# An antibody against an acidic face of lumazine synthase

How does an antibody hold a surface crowded with carboxylates, which are costly to pull out of water? This site on 6,7-dimethyl-8-ribityllumazine synthase, from a Gemmatimonadota bacterium, sets a small nonpolar patch among glutamate-rich helices and an acidic tail.

Target sequence: MVTGQLERSARERLLEAGLGTESITALYVPGAWDLPQAAMTIADTDRYDVIIAIGCVIRGETAHFDYVAGHASDGLGRVALKVGIPIVFGVLTTDDADQAIARADPNGANKGAEFAEAALEMITLYESHGDDQES

Starting antibody Fv: VH: QVQLVQSGAEVKKPGASVKVSCKGSGHTRRLRFVHWVRQAPGQRLEWIGEIDEKPLITKYNQKFKGRVTLTVDISASTAYMELSSLRSEDTAVYYCARSRLLGWLYIWGQGTLVTVSS VL: DVVMTQSPLSLPVTPGEPASISCRSSQSLRFSRTYDLLNWYLQKPGQSPQLLIYGASNRASGVPDRFSGSGSGTDFTLKISRVEAEDVGVYYCMQARQYPRTFGQGTKVEIK

In silico complex, binder last:
Amino acid sequence: MVTGQLERSARERLLEAGLGTESITALYVPGAWDLPQAAMTIADTDRYDVIIAIGCVIRGETAHFDYVAGHASDGLGRVALKVGIPIVFGVLTTDDADQAIARADPNGANKGAEFAEAALEMITLYESHGDDQES
Amino acid sequence: QVQLVQSGAEVKKPGASVKVSCKGSGHTRRLRFVHWVRQAPGQRLEWIGEIDEKPLITKYNQKFKGRVTLTVDISASTAYMELSSLRSEDTAVYYCARSRLLGWLYIWGQGTLVTVSS
Amino acid sequence: DVVMTQSPLSLPVTPGEPASISCRSSQSLRFSRTYDLLNWYLQKPGQSPQLLIYGASNRASGVPDRFSGSGSGTDFTLKISRVEAEDVGVYYCMQARQYPRTFGQGTKVEIK
């Protein structure tokens, strides 16, 4: 539910920026733990210019929360340093479901749109530096 | 140096077709986001369309709907634009150009004059 | 289609003097908070167009720093701080925000 809203908001922001529907691909993984490996695999296809890794980890799961949230954060960071395209960290880590819902709310914080905005900004950064490295 | 080299000038009669080639050279690994732009005598630049090989996507200016076909031969590093049912108002210099993801045309071919006359 | 309107269409200049060209779009060209999909090209006499500015304000490789771009949203400006003889030609703005891509009418810069 929360991740679905994050995805919809991110997609809407990308479309508003002028991307066509054919330029946006959604791929689904079982959970936030799976995001680093999926991001690495997808980046290695060389078919994409940016990845937004969307997830939600809620603390109500004691040791599970710390384990999953830490791996998602560290793992995506390591992937981002290894691949040649931007990886946007779109994983909410919250104390409870109500916080997650509020952050995903398109009439409130609308974090999905913020994740898309970060992706757009990273694309512009890579474009500016890529101009001098045509090969 | 990275270059785009286009095929030579063409003279065609109304109703015919023309196919212009655009070959990438130098250190270009692949032809991503190849655009076609034309300029009739004394007129502004006019965007015709673009083709990308990742994935294969074409976009066309609606003005040319049904008359323009963009293709790419990846193995030859060559893009093609075919314009059919030529009219006298299609007389123009046709340019290919390459863009980055955000659409800025950082390299242009030398242009191909296509003249359509009876 | 997004309509791009340039002003002036003809700009006679004296070498060493500044020049300024305006470009207005019929719709916002914003891509992100810091980037507009507006580009500037120069077509010198008898030549293909060449890129000057991308993203409204970024100079392309090899473009002298006397060229600068500014503006956002719908209003954009290209400035040449000191015009040189080699700067003559037709300047075009282009939007890359929507399909079809569209160009302004062009501004012909020539030496007085």
């Amino acid at each position: 539910m929360v991740t679905g809203q994050l995805e919809r908001s991110a997609r809407e922001r990308l479309l508003e920026a002028g991307l066509g529907t054919e330029s946006i691909t959604a791929l689904y993984v079982p959970g936030a733990w799976d995001l680093p490996q999926a991001a690495m695999t997808i980046a290695d296809t060389d078919r994409y210019d940016v990845i937004i890794a969307i997830g939600c980890v809620i603390r109500g799961e004691t040791a599970h929360f710390d384990y999953v949230a830490g791996h998602a954060s560290d793992g995506l960071g390591r992937v981002a340093l290894k691949v040649g395209i931007p990886i946007v960290f779109g994983v909410l880590t919250t104390d409870d479901a109500d916080q997650a819902i509020a952050r995903a709310d398109p009439n409130g914080a609308n974090k999905g749109a913020e994740f898309a905005e970060a992706a757009l900004e990273m694309i512009t950064l890579y474009e500016s530096h890529g101009d001098d490295q045509e090969s | 140096q990275v270059q785009l080299v286009q095929s030579g000038a063409e003279v065609k009669k109304p109703g015919a077709s023309v196919k212009v080639s655009c070959k990438g050279s130098g250190h270009t690994r692949r032809l991503r986001f190849v655009h076609w732009v034309r300029q009739a005598p004394g007129q502004r630049l006019e965007w015709i369309g673009e083709i990308d090989e990742k994935p294969l996507i074409t976009k066309y200016n609606q003005k040319f709907k049904g008359r323009v076909t963009l293709t790419v031969d990846i193995s030859a590093s060559t893009a093609y634009m075919e314009l059919s049912s030529l009219r006298s108002e299609d007389t123009a210099v046709y340019y290919c150009a390459r863009s980055r993801l955000l659409g800025w045309l950082y390299i242009w071919g030398q242009g191909t004059l296509v003249t359509v006359s009876s | 289609d997004v309509v791009m309107t340039q002003s002036p269409l003809s700009l006679p200049v004296t070498p060493g003097e500044p020049a300024s060209i305006s470009c207005r779009s019929s719709q916002s060209l914003r891509f992100s908070r810091t980037y507009d999909l507006l580009n500037w090209y120069l077509q010198k006499p008898g030549q293909s167009p060449q890129l000057l500015i991308y993203g409204a304000s970024n100079r392309a490789s090899g473009v002298p720093d006397r060229f600068s771009g500014s503006g956002s949203g719908t209003d954009f400006t290209l400035k040449i701080s000191r015009v040189e003889a080699e700067d003559v030609g037709v300047y075009y703005c282009m939007q890359a925000r929507q399909y079809p891509r569209t160009f302004g009418q062009g501004t012909k810069v020539e030496i007085k």

All structures and binding effects here come from calculation, not experiment. Residues are numbered sequentially along each chain. Each step mutates the template, meaning the best design so far, and is compared with it.

## The rim and the nonpolar patch

Step 1. What does phenylalanine in place of heavy-chain Tyr106 do?

Prediction: The mutation is neutral, and the template stays. This CDR-H3 tyrosine only grazes target Glu134, and phenylalanine finds no lasting partner, so the hydroxyl seems dispensable. Elsewhere, heavy-chain Arg100 gains a hydrogen bond to the backbone of target Glu127, while heavy-chain Ile57 loses its packing against target Glu22.

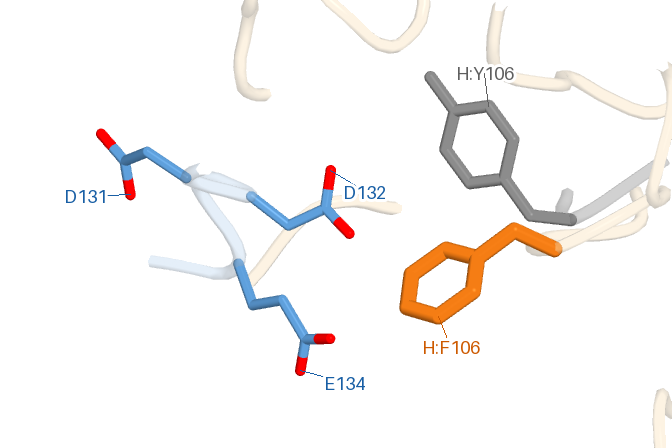
Phenylalanine (orange) in place of heavy-chain Tyr106 (gray), with target Asp131, Asp132 and Glu134 in blue. Only one of the repeated predictions is pictured each time, with dashes for its possible hydrogen bonds; only those that persist from model to model count as bonds in the text.

Step 2. How does proline in place of light-chain Leu37 fare?

Prediction: It is strongly disfavored by the calculation. The leucine hardly reaches target Ala17, yet with proline the antibody cannot be reliably placed. So slight a contact does not explain the loss; proline may distort the backbone of CDR-L1.

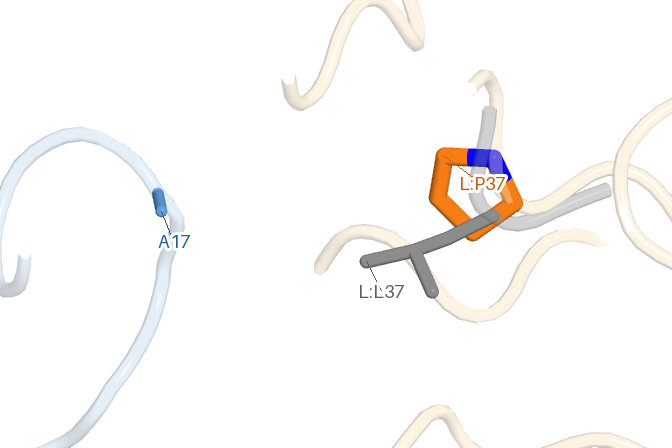
Proline in place of light-chain Leu37, with target Ala17.

Step 3. What about tryptophan in place of heavy-chain Leu101, with threonine in place of light-chain Arg97?

Prediction: Predicted affinity is far lower. Leu101 rests against target Asp49 and Ile123, and its backbone bonds to target Glu127. Arg97 lies on target Ala17 and hydrogen-bonds to the backbone of target Glu16. The variant yields no dependable complex. Tryptophan may be too bulky or threonine too short, but their effects cannot be separated.

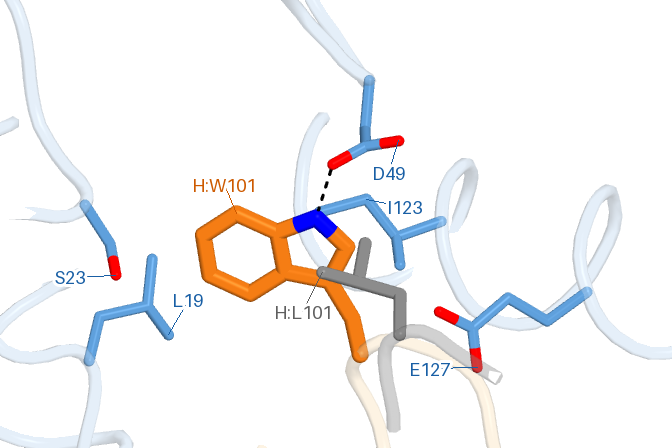
Tryptophan in place of heavy-chain Leu101, with target Asp49, Ile123 and Glu127.

Step 4. What follows from tyrosine in place of heavy-chain Lys59 and aspartate in place of light-chain Ser32?

Prediction: The pair is predicted to be highly deleterious. In the template, Lys59 forms a salt bridge with target Glu22 and Ser32 sits against target Leu120; the variant's placement is uncertain. Removing a positive charge and adding a negative one could each hurt on this acidic surface.

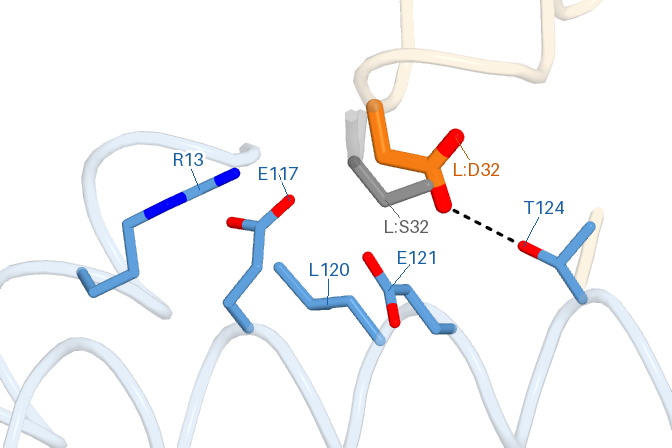
Aspartate in place of light-chain Ser32, with target Glu117, Leu120 and Glu121.

Step 5. What is the effect of serine in place of light-chain Phe31?

Prediction: The calculation strongly disfavors it. The CDR-L1 ring covers target Ala17, Leu19, Leu120 and Thr124, while its backbone bonds to target Arg13. With serine, no clear binding geometry emerges, probably because a small polar group cannot bury this patch.

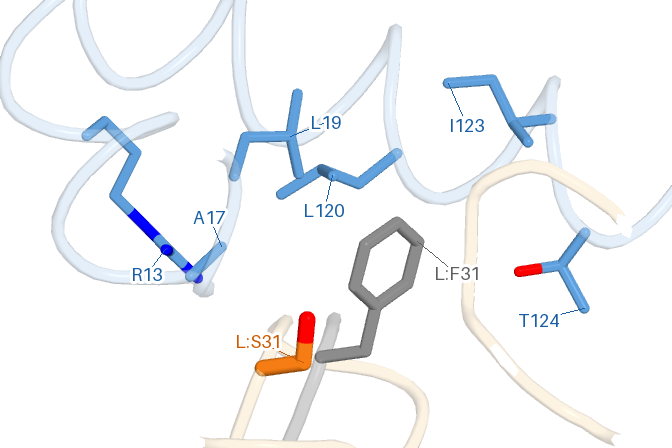
Serine in place of light-chain Phe31, with target Ala17, Leu19, Leu120 and Thr124.

## The acidic borders

Step 6. How does tyrosine in place of heavy-chain Trp104 compare?

Prediction: Predicted affinity is about the same, so tryptophan stays. It hydrogen-bonds to target Glu127 and leans on target Asp131, whereas tyrosine only brushes Glu127. Those tryptophan contacts appear to add little.

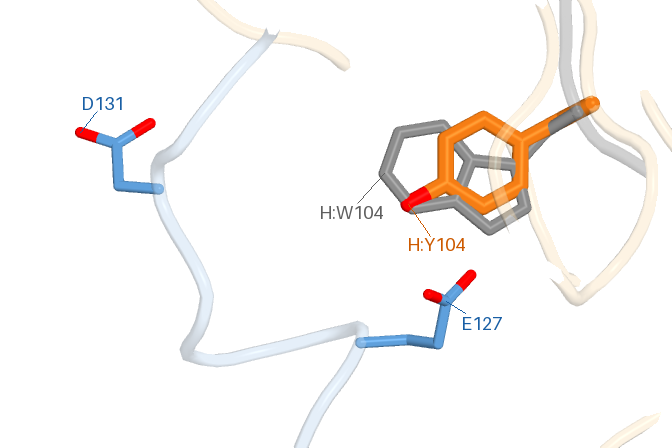
Tyrosine in place of heavy-chain Trp104, with target Glu127 and Asp131.

Step 7. What happens with tyrosine in place of light-chain Thr34?

Prediction: This mutation is predicted to be highly deleterious. Threonine scarcely meets target Glu121, and the tyrosine variant has no trustworthy placement. The contacts leave this unexplained, though a large ring might crowd CDR-L1 against the helix.

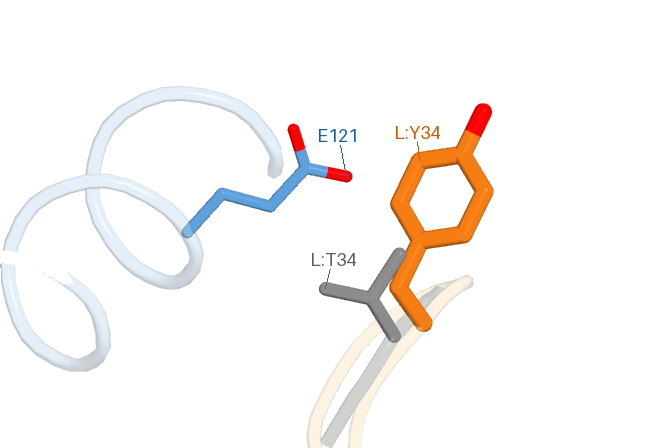
Tyrosine in place of light-chain Thr34, with target Glu121.

Step 8. What does serine in place of heavy-chain Tyr106 do?

Prediction: It is favored by the calculation and enters the template. A marginal contact with target Glu134 gives way to a hydrogen bond with target Asp132, which heavy-chain Leu31 now also touches. Heavy-chain Trp104 loses its hydrogen bond to target Glu127, while heavy-chain Arg100 gains one to that residue's backbone, as in step 1. Since phenylalanine is neutral, a small hydroxyl-bearing side chain may be what lets the tail settle closer.

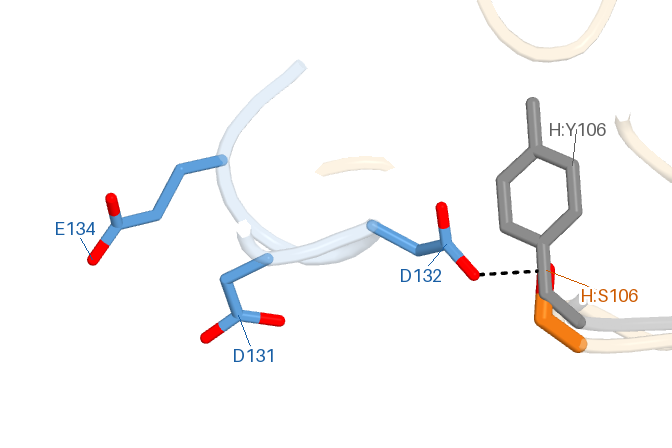
Serine in place of heavy-chain Tyr106, with target Asp131, Asp132 and Glu134.

Step 9. How does lysine in place of heavy-chain Ile57 fare?

Prediction: Predicted affinity is higher, and lysine is carried forward. Both side chains merely skim target Glu22 from CDR-H2, so direct contacts offer no explanation. Longer-range attraction to the acidic surface is plausible.

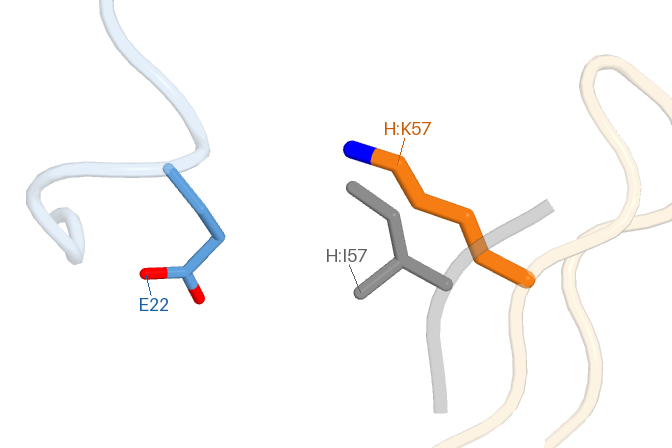
Lysine in place of heavy-chain Ile57, with target Glu22.

## The helices and the adjoining tail

Step 10. What about phenylalanine in place of heavy-chain Trp104, with lysine in place of light-chain Arg33?

Prediction: The pair is disfavored by the calculation and is not kept. Phenylalanine retains the packing against target Glu127, bonds to it through its backbone and reaches target Thr124. Lysine loses arginine's salt bridges to target Glu114 and Glu117, although its backbone and light-chain Ser32 and Thr34 gain hydrogen bonds to target Glu121. This step alone cannot assign the loss to either mutation.

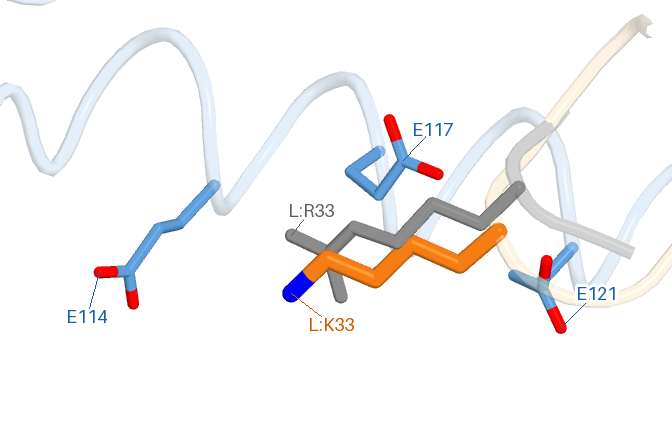
Lysine in place of light-chain Arg33, with target Glu114, Glu117 and Glu121.

Step 11. What follows from isoleucine in place of light-chain Arg30 and histidine in place of light-chain Arg97?

Prediction: Together they are predicted to be beneficial, and both join the template. Like the arginine it replaces in CDR-L3, histidine hydrogen-bonds to the backbone of target Glu16 and Ala17. Light-chain position 30 remains at the fringe. Heavy-chain Thr28 gains a bond to the backbone of target Asp131, and light-chain Ser32 meets target Glu121, while heavy-chain Leu102 and light-chain Phe31 leave target Thr124. The interface may be resettling, but neither mutation can be credited alone.

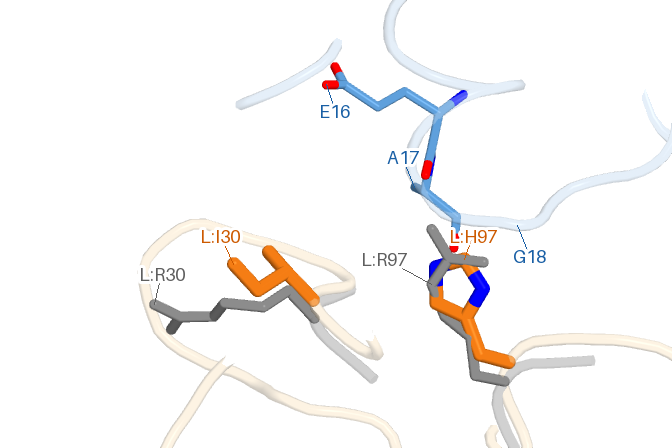
Histidine in place of light-chain Arg97 and isoleucine in place of light-chain Arg30, with target Glu16, Ala17 and Gly18.

Step 12. What is the effect of arginine in place of heavy-chain Lys54 and valine in place of light-chain Phe31?

Prediction: Predicted affinity is much lower. Lys54 lies against target Asp46, and Phe31 against target Ala17, Leu120 and Ile123; the variant cannot be positioned with confidence. Step 5 makes the missing ring the likelier cause, though the arginine is not tested separately.

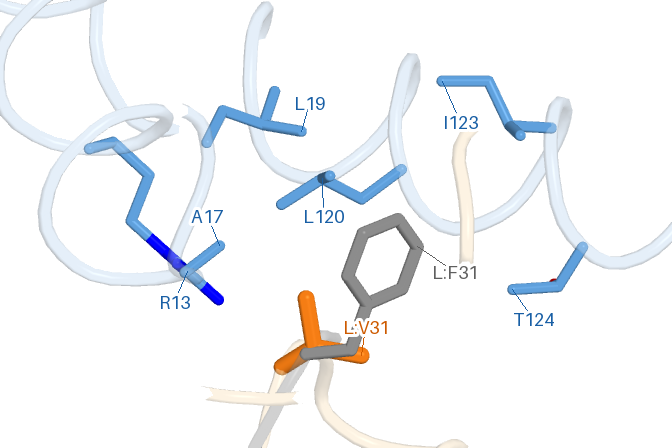
Valine in place of light-chain Phe31, with target Ala17, Leu120 and Ile123.

Step 13. What does lysine in place of light-chain Arg33 do by itself?

Prediction: It is predicted to be neutral, and arginine remains. The salt bridges to target Glu114 and Glu117 disappear again, perhaps offset by new bonds to target Glu121 from the lysine backbone and light-chain Thr34. The loss in step 10 may therefore reflect heavy-chain Phe104 or the combination, although the templates differ.

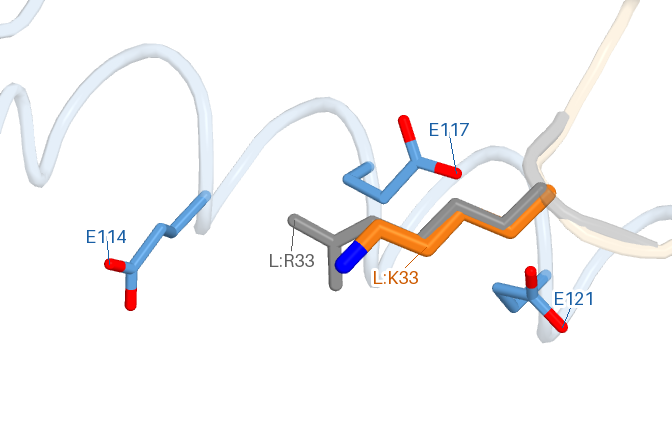
Lysine in place of light-chain Arg33, with target Glu114, Glu117 and Glu121.

Step 14. How does lysine in place of light-chain His97 compare?

Prediction: The calculation has no clear preference, so histidine stays. Lysine keeps the hydrogen bond to the backbone of target Glu16, drops the one to Ala17 and lies along target Ala17 and Gly18. Heavy-chain Leu102 and light-chain Phe31 regain target Thr124. Different donors apparently serve here if they can reach the target backbone.

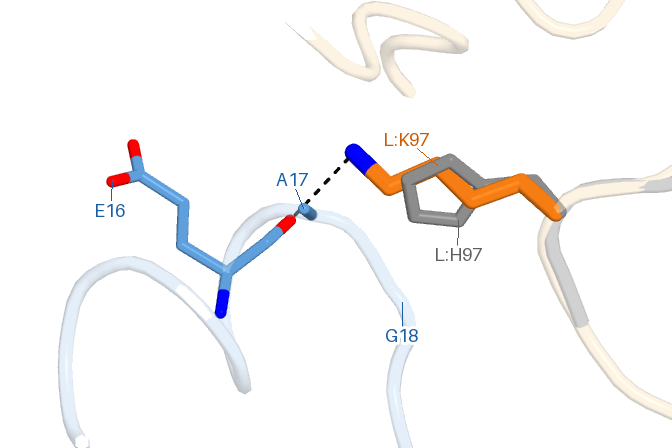
Lysine in place of light-chain His97, with target Glu16, Ala17 and Gly18.

Step 15. What happens with serine in place of heavy-chain Arg100 and aspartate in place of light-chain Tyr35?

Prediction: The pair is strongly disfavored by the calculation. Arg100 forms a salt bridge with target Asp132 and bonds to the backbone of target Glu127, His129 and Gly130; serine bonds only to Glu127. Heavy-chain Gly26 and Thr28 lose their hydrogen bonds to the tail, though heavy-chain Arg30 gains one. Aspartate still touches target Thr124, as tyrosine does, but brings negative charge to an acidic helix. A loosened tail and repulsion could both contribute.

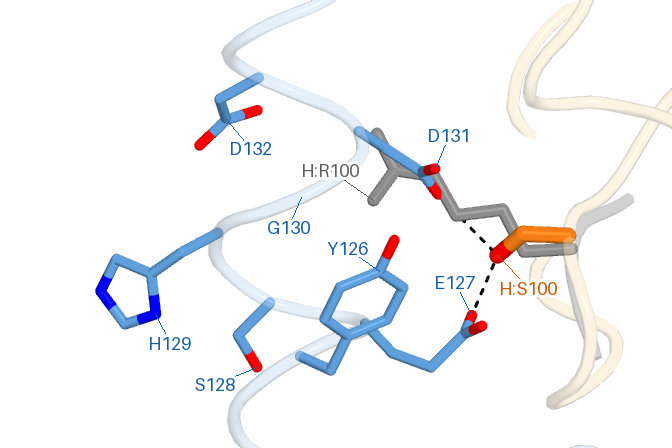
Serine in place of heavy-chain Arg100, with target Glu127, His129, Gly130 and Asp132.

## The whole interface

The best design of the series is the template from step 11, with predicted affinity far higher than at the start. It carries heavy-chain Lys57 and Ser106 and light-chain Ile30 and His97, and its interface is modelled with confidence.

Final antibody Fv: VH: QVQLVQSGAEVKKPGASVKVSCKGSGHTRRLRFVHWVRQAPGQRLEWIGEIDEKPLKTKYNQKFKGRVTLTVDISASTAYMELSSLRSEDTAVYYCARSRLLGWLSIWGQGTLVTVSS VL: DVVMTQSPLSLPVTPGEPASISCRSSQSLIFSRTYDLLNWYLQKPGQSPQLLIYGASNRASGVPDRFSGSGSGTDFTLKISRVEAEDVGVYYCMQAHQYPRTFGQGTKVEIK

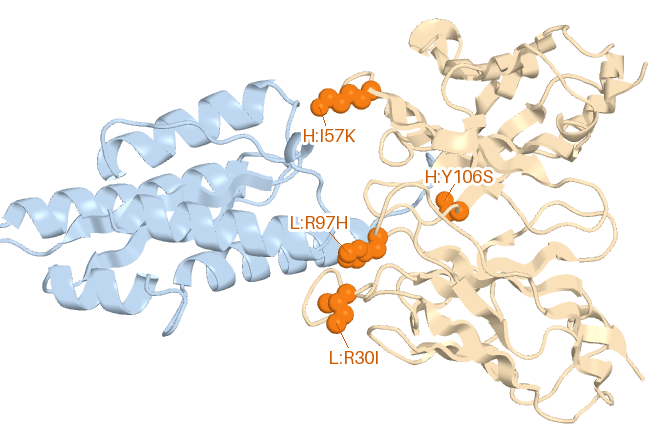
The final complex, with the target pale blue, the antibody pale orange and the side chains that differ from the start as orange spheres.

The predictions favor a nonpolar center, with an aromatic ring at light-chain position 31 on target Ala17, Leu120 and Ile123, alongside heavy-chain Leu101 and Leu102 and light-chain Tyr35. Around it they favor positive charges and hydrogen-bond donors. Heavy-chain Arg100 and a small hydroxyl at heavy-chain position 106 hold the tail, heavy-chain Lys57 and Lys59 face target Glu22, and histidine or lysine at light-chain position 97 reaches the target backbone. Arginine or lysine suits light-chain position 33.

They disfavor shrinking light-chain Phe31, proline at light-chain position 37 and a bulky ring at light-chain position 34. On the less certain evidence of paired mutations, they also argue against adding aspartate to CDR-L1, enlarging heavy-chain Leu101 and removing the charge of heavy-chain Lys59 or Arg100.